A helical minibinder against the aphid protein LOC100168286

A tyrosine on one of the target's strands offers a binder a ring to lean on and a hydroxyl to hydrogen-bond with. It belongs to the putative protein LOC100168286 of the pea aphid, Acyrthosiphon pisum, and our starting design is a three-helix minibinder of 94 residues. Every structure and outcome here is a computer prediction, with no laboratory measurement behind it.

Target: MNMIKTSLSLVSVVLALTFSTTSAQRFDIDSLRESIPGEPGQDYPIFSFVPDTSFTCQGNDRVDGGYYADTETNCQAFHICASADEVGFLTKYSFLCPNGTLFNQNYFICDWWFNFDCSVAPSLYSLNDAVAAEREANNPPTVNRRN

Starting binder: MDLIEEIEEIFQLIHSAYFALRFLIKEAKKKGLPPDEVIEEFKDAIKETIKELIERLEGIKVSKKEYKMRSQLIKTLERQMHHMMAQFKKEADD

Modelled complex:
Amino acid sequence: MNMIKTSLSLVSVVLALTFSTTSAQRFDIDSLRESIPGEPGQDYPIFSFVPDTSFTCQGNDRVDGGYYADTETNCQAFHICASADEVGFLTKYSFLCPNGTLFNQNYFICDWWFNFDCSVAPSLYSLNDAVAAEREANNPPTVNRRN
Amino acid sequence: MDLIEEIEEIFQLIHSAYFALRFLIKEAKKKGLPPDEVIEEFKDAIKETIKELIERLEGIKVSKKEYKMRSQLIKTLERQMHHMMAQFKKEADD
């Protein structure tokens, strides 16, 4: 049951795009070379899964609900560090931006690789302070965290 | 249904929709066809589809901790959708 069916021509395009991750990966690379500047795998990464990196949510500069572009992946992966049930422990949730895009730490979106310099991402991590404050203001405290 | 899996599916859909629209724009230009009506219809359909999927996320039963994460991820998807729509307008105007 696919809620993305909206018209006959759109249905054909969407079905082709959602049909196969393996075929979509090869098509995506060829399509990228023709559609955006840069050479896939050289100018921007083309990971098919979030690779293992040294990134950790355990550190003095991580905040609950913070987003962190992973520079070891040239910012194609980003992590959200967030508390679950354990007090003082931030669980890592990892996401992969689509090929051709990187996590733009300034705007907190997956953006075209030519719109963001991955090397500046760590200098922008402090923008998470505003995200953490907004998260606390917009969500009620849990019972386990009530004080 | 896993909240993280659902979120990842929507990220991939936004990405796929963006590339599909760029492909349609390029094909229309190659054939000398005015792309405006096709682009607007496709934009509207994708926007409504993403909104419906976000509403589905709001209906998934989650723990109180996941409630905060879901809210944060929904805001991320909305930012991503608005970014995509702005890119479509820029490309249509160029």

That tyrosine is the target's Tyr67. The binder's third helix crosses it, running from near target Tyr93 toward Cys110, while the first helix touches target Phe95, Pro98 and Trp112. Each round makes one or more mutations in the parent sequence, the best binder so far, and is judged against it.

1. Q: Say whether Gln80Lys raises predicted binding. A: It doesn't; it lowers it sharply. Gln80, in the binder's third helix, rests on target Cys110 and hydrogen-bonds to its backbone. With lysine, no reliable bound arrangement emerges. A neutral amide probably suits this close approach better than a longer, charged side chain. The parent sequence stays.

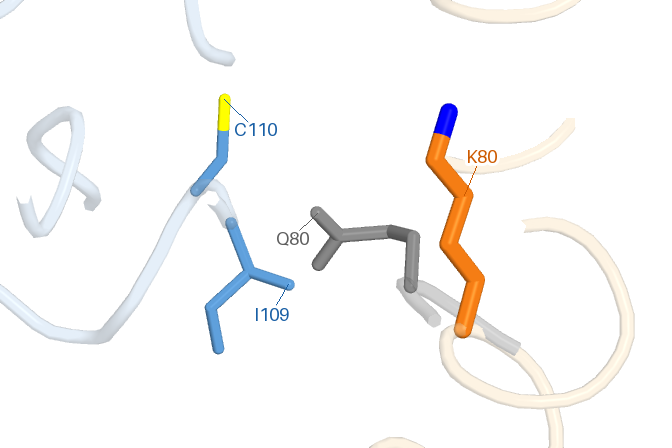
Gln80Lys, overlaid on the earlier pose, beside target Ile109 and Cys110, with the old side chain gray, the new one orange and target residues blue. Dashes in these pictures mark polar contacts in a single prediction; only those that persist from model to model count as bonds in the text.

2. Q: Do Glu8Asn, Lys65Ser and Lys75Glu together weaken predicted binding? A: No, they strengthen it. In the third helix, Ser65 keeps lysine's contact with target Ala84 and adds a hydrogen bond to Asp85. Glu75 forms a salt bridge with target Arg135, where lysine offered a like charge. In the first helix, Asn8 only grazes target Phe95, which glutamate lay against. The new polar pairings may help, though no mutation is tested alone. All three are carried forward.

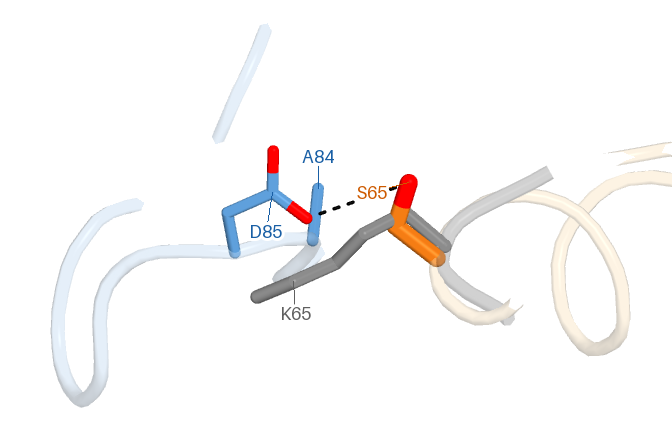
Lys65Ser near target Ala84 and Asp85, with the old binder overlaid on the new pose.

3. Q: Should we expect Phe19Lys, Glu52Pro and Leu73Met to boost binding? A: Yes, a boost is predicted. Binder position 19, in the first helix, trades packing against target Leu32, Ser35 and Trp112 for a salt bridge to Asp28 and a hydrogen bond to Ser31. Leu73 lay against target Phe95; the flexible Met73 also reaches Phe78 and Ile80, plausibly filling this hydrophobic patch better. Position 52, in the second helix, has no lasting target contact either way. The binder shifts, and Ser65 loses its bond to target Asp85. Credit cannot be divided, and all three join the parent sequence.

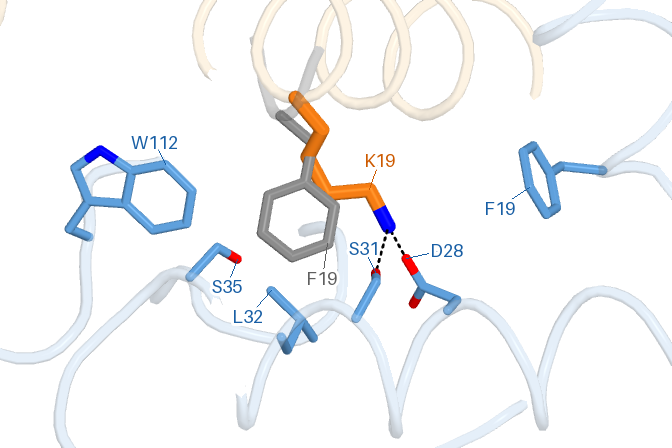
The binder's Phe19Lys among target Phe19, Asp28, Ser31, Leu32, Ser35 and Trp112.

4. Q: True or false: Glu91Ile makes a weaker binder in the model. A: False; its predicted binding barely shifts. Near the end of the third helix, Glu91 only brushes target Trp112, and isoleucine finds no regular partner. The binder moves, but this position seems too peripheral to matter much. We keep Glu91.

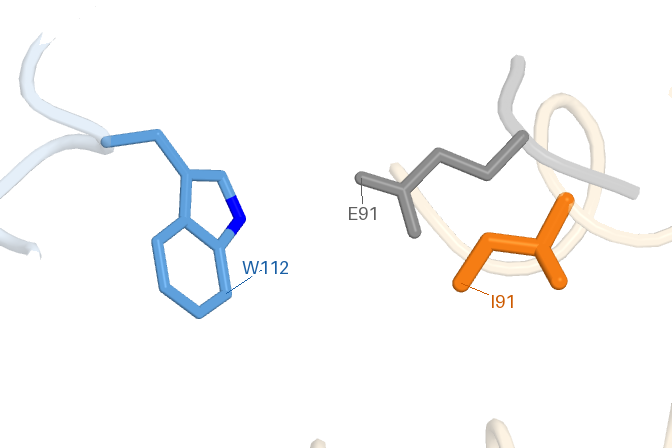
Glu91Ile with target Trp112.

5. Q: Are Gln72Leu, Glu78Lys and His83Phe likely to harm binding? A: No, together they are predicted to be neutral. All lie in the third helix. Leu72 gives up glutamine's hydrogen bond to the backbone of target Gly65, but keeps the packing on Gly65, Tyr67, Ile80 and Arg135. Phe83 loses histidine's bond to target Asp111 and adds contact with Tyr107. Position 78 stays off the interface. Hydrophobic contact may compensate for the lost bonds. The parent sequence stands.

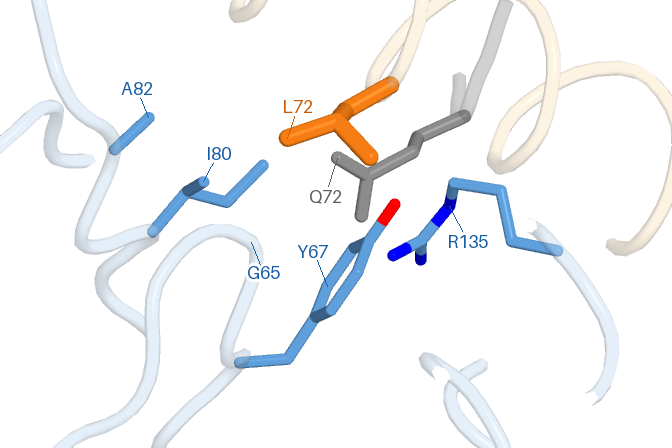
Gln72Leu among target Gly65, Tyr67, Ile80, Ala82 and Arg135.

6. Q: Is it true that Lys68Gln, Ser71Leu and Arg79Phe would leave binding unaffected? A: No, predicted binding drops steeply. In the parent's third helix, Lys68 pairs with target Asp64 and hydrogen-bonds to Ser83, Arg79 bonds to the backbones of target Tyr107 and Phe108, and Ser71 has no regular partner. The variant cannot be placed on the target with confidence. Glutamine lacks lysine's charge and phenylalanine lacks arginine's hydrogen-bond donors, so either loss could be responsible. None is kept.

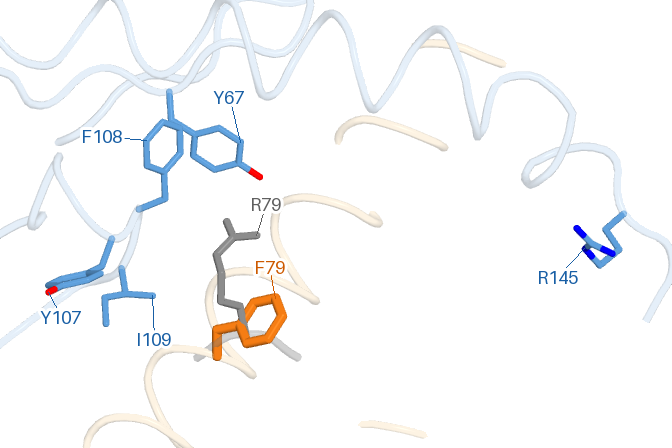
Arg79Phe with target Tyr67, Tyr107, Phe108, Ile109 and Arg145.

7. Q: Say whether Glu66Trp raises binding in the model. A: It doesn't; it lowers it. Both side chains lie against target Tyr93, early in the third helix. With tryptophan the binder shifts, Glu75 loses its salt bridge to target Arg135, and Arg79 its bond to Tyr107. A bulky ring here may push the helix out of place. Glu66 remains.

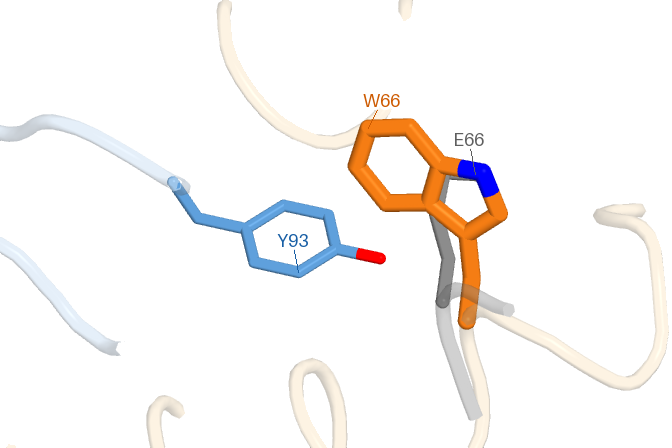
Glu66Trp beside target Tyr93.

8. Q: Do Leu13Val, Lys51Arg and Glu75Tyr weaken binding? A: No, predicted binding looks unaffected. Val13, in the first helix, gains contact with the target's Phe19, while position 51, in the second, remains uninvolved. Tyr75 abandons the salt bridge with target Arg135 and finds no replacement. That bridge therefore seems dispensable, unless the other mutations mask its loss. The parent sequence is unchanged.

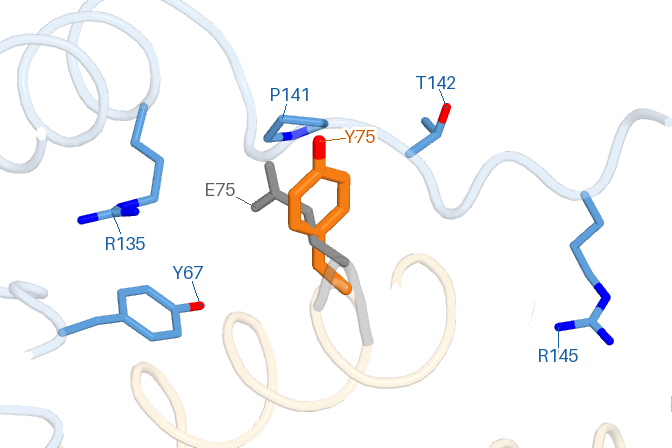
Glu75Tyr with target Tyr67, Arg135, Pro141, Thr142 and Arg145.

9. Q: Should we expect Thr49Ala to boost binding? A: Yes, the prediction shows a gain. Thr49, in the second helix, had no lasting target contact, whereas alanine nestles against the target's Phe19. The binder shifts: Ser65 gains packing on target Ala82 and Tyr93, while Phe11 and Tyr18 lose some of theirs. A small, nonpolar, helix-friendly residue may let the target's ring come closer. Ala49 enters the parent sequence.

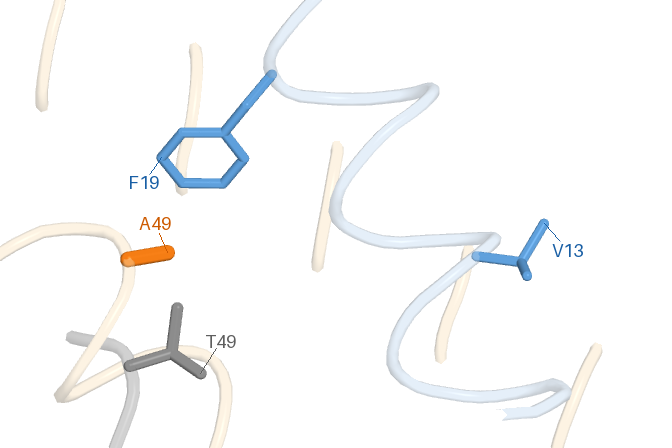
Thr49Ala with target Val13 and Phe19.

10. Q: True or false: Ile46Tyr weakens predicted binding. A: False; it hardly moves. Ile46, a helical turn from Ala49, skims target Leu15 and Phe19, and tyrosine skims only Leu15. The larger ring apparently finds nothing to fill, and new contacts along the first helix bring no net gain. We keep Ile46.

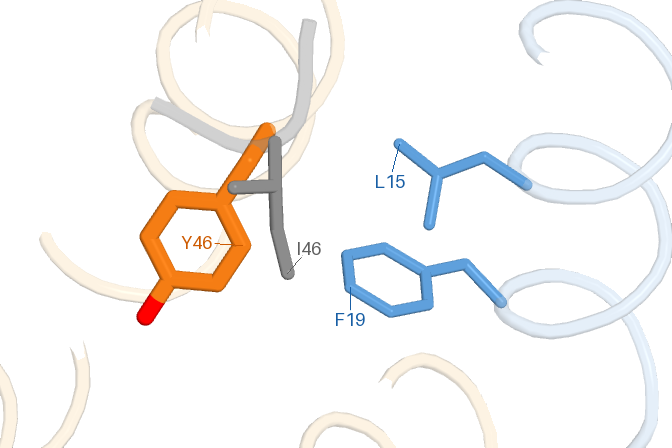
Ile46Tyr near target Leu15 and Phe19.

11. Q: Is Phe11Tyr likely to harm binding? A: Yes, it is predicted to be harmful. Phe11, in the first helix, just reaches target Pro98; tyrosine presses against both Pro98 and Cys110. These added contacts do not explain the decline, although burying a hydroxyl without a partner could be costly. Phe11 stays.

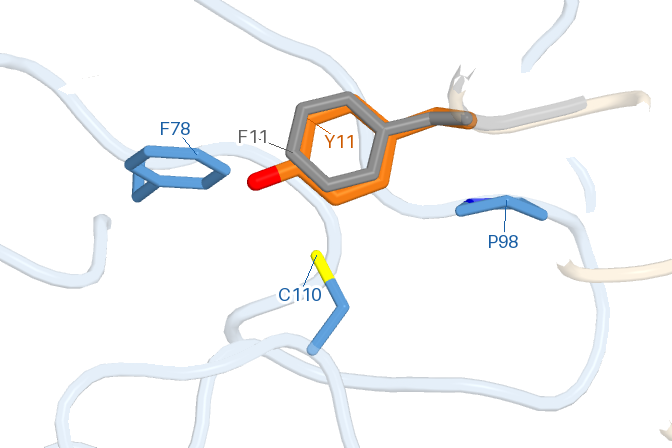
Phe11Tyr with target Phe78, Pro98 and Cys110.

12. Q: Is it true that Lys68Ile, Gln80Ile and Met84Ser would leave binding unaffected? A: No, it falls in the prediction. Along the third helix, Ile68 touches target Ala82 but loses lysine's links to Asp64 and Ser83. Ile80 still lies against target Ile109 and Cys110, without glutamine's backbone-directed hydrogen bond. Ser84 gives up methionine's contact with target Asp111 and Trp112. Each mutation removes something, so blame cannot be assigned. All are dropped.

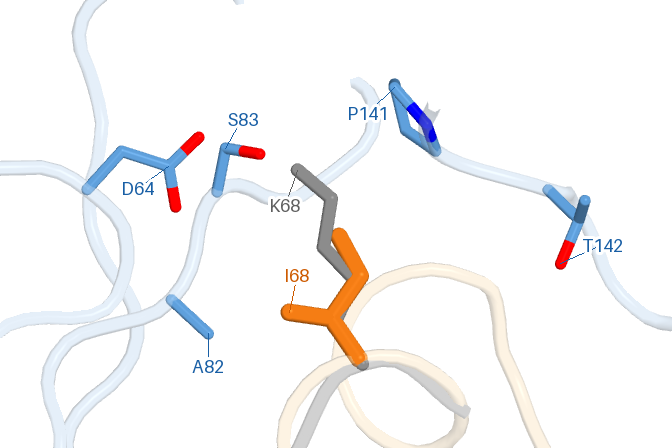
Lys68Ile with target Asp64, Ala82, Ser83, Pro141 and Thr142.

13. Q: Say whether Lys68Phe, Met69Pro and Gln72Met raise predicted binding. A: They don't; they lower it greatly. Phe68 replaces lysine's polar links with packing on target Gly65, Ala82 and Arg135. Met69 covered target Ile80, Tyr93 and Phe95, whereas proline reaches only Tyr93 and may distort the third helix. Met72 loses the bond to target Gly65, but so did leucine in round 5, so that loss alone is an unlikely explanation. The parent sequence holds.

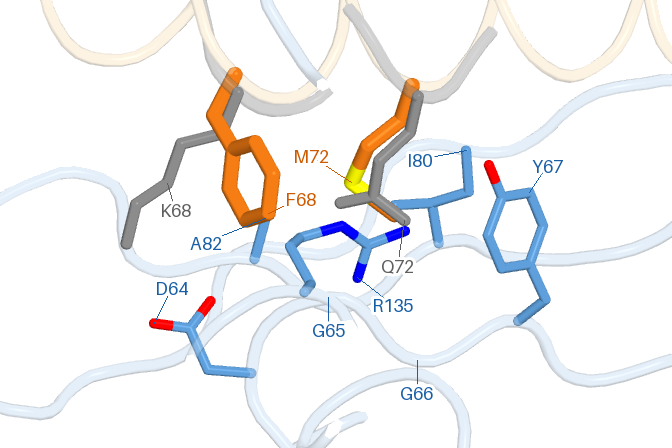
Gln72Met and Lys68Phe among target Asp64, Gly65, Gly66, Tyr67, Ile80, Ala82 and Arg135.

14. Q: Do Gln12Thr, Leu13Glu and Ala45Leu weaken binding in the model? A: Yes, they do. In the first helix, Thr12 loosens glutamine's contact with target Pro98, and Glu13 loosens leucine's with target Phe19. In the second, Leu45 grazes target Ser12 instead of Val11 and Leu15. The binder shifts, and Ser65 leaves target Ala82 and Tyr93. A charge beside the Phe19 ring is one plausible cause. None is retained.

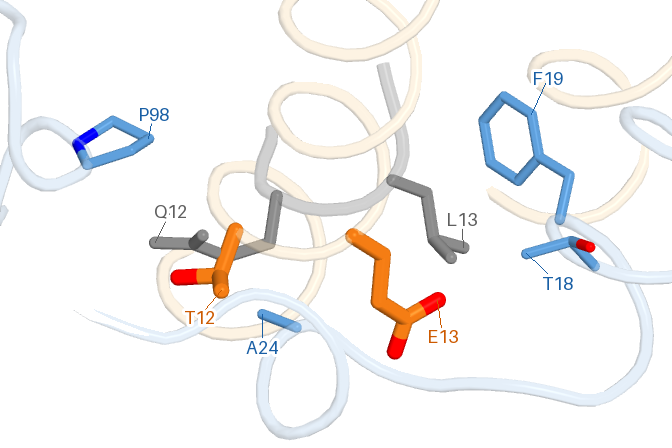
Gln12Thr and Leu13Glu with target Thr18, Phe19, Ala24 and Pro98.

15. Q: Should we expect Ile4Trp, Val38Leu and Glu66His to boost binding? A: No, expect a decline. Trp4, in the first helix, adds target Tyr93 to isoleucine's contact with Phe95, and His66 packs against and hydrogen-bonds to the same tyrosine. Leu38, in the second helix, loses a faint touch on target Val11. The binder moves, costing His15 its bond to target Asn99 and Ser65 its bond to Tyr93. As in round 7, rings may crowd Tyr93. We keep the parent sequence.

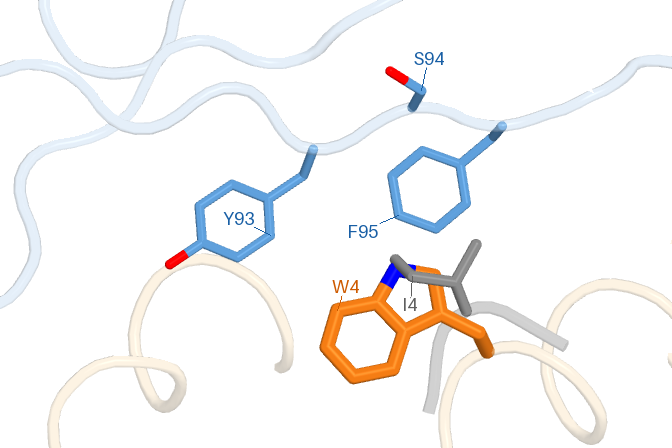
Ile4Trp beside target Tyr93, Ser94 and Phe95.

16. Q: True or false: Gln12Ile, Ser16Lys and Gln72Asp make a weaker binder. A: True, it is predicted to be much weaker. In the first helix, Ile12 slackens the contact with target Pro98, while Lys16 reaches target Thr18 and Thr21. Asp72 gains a salt bridge with target Arg135 but loses Gly65 and Ile80. A short, charged side chain may fit poorly where leucine was tolerated, though its effect is not isolated. These mutations are set aside.

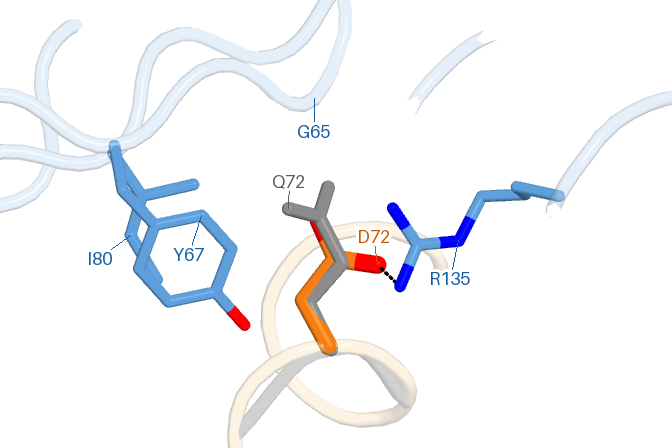
Gln72Asp among target Gly65, Tyr67, Ile80 and Arg135.

The best design is the one from round 9, carrying Glu8Asn, Phe19Lys, Thr49Ala, Glu52Pro, Lys65Ser, Leu73Met and Lys75Glu. It is predicted to bind far better than the start, with a confidently modelled interface.

Final binder: MDLIEEINEIFQLIHSAYKALRFLIKEAKKKGLPPDEVIEEFKDAIKEAIKPLIERLEGIKVSKSEYKMRSQMIETLERQMHHMMAQFKKEADD

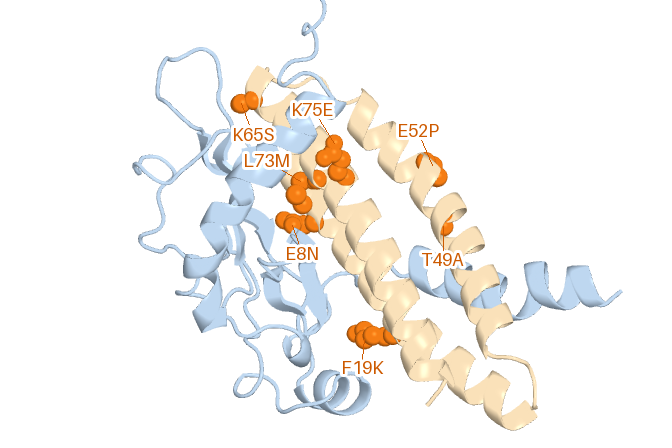
The final complex, with the target pale blue, the binder pale orange and the side chains that differ from the start as orange spheres.

So what does this target want? The predictions favor a third helix that alternates hydrophobic packing with well-placed polar groups. Binder Met69 and Met73 cover the patch formed by target Phe78, Ile80, Tyr93 and Phe95. Gln72 and Thr76 engage target Tyr67, with leucine apparently tolerated at 72. Gln80 and Arg79 hydrogen-bond to the target's backbone, Lys68 supplies a positive charge for Asp64, and a small Ser65 fits beside Ala82 and Tyr93. The target's Phe19 favors nonpolar neighbors: binder Leu13, Ile50, Leu53 and a small Ala49.

Judging from single mutations, the predictions argue against lysine at binder position 80, tryptophan at 66 and tyrosine at 11. Less certainly, because these came in groups, they argue against removing the charge at 68 or 79, proline at 69, and acids at 13 or 72. A new contact alone does not ensure better predicted binding, so check what the rest of the interface gives up for it.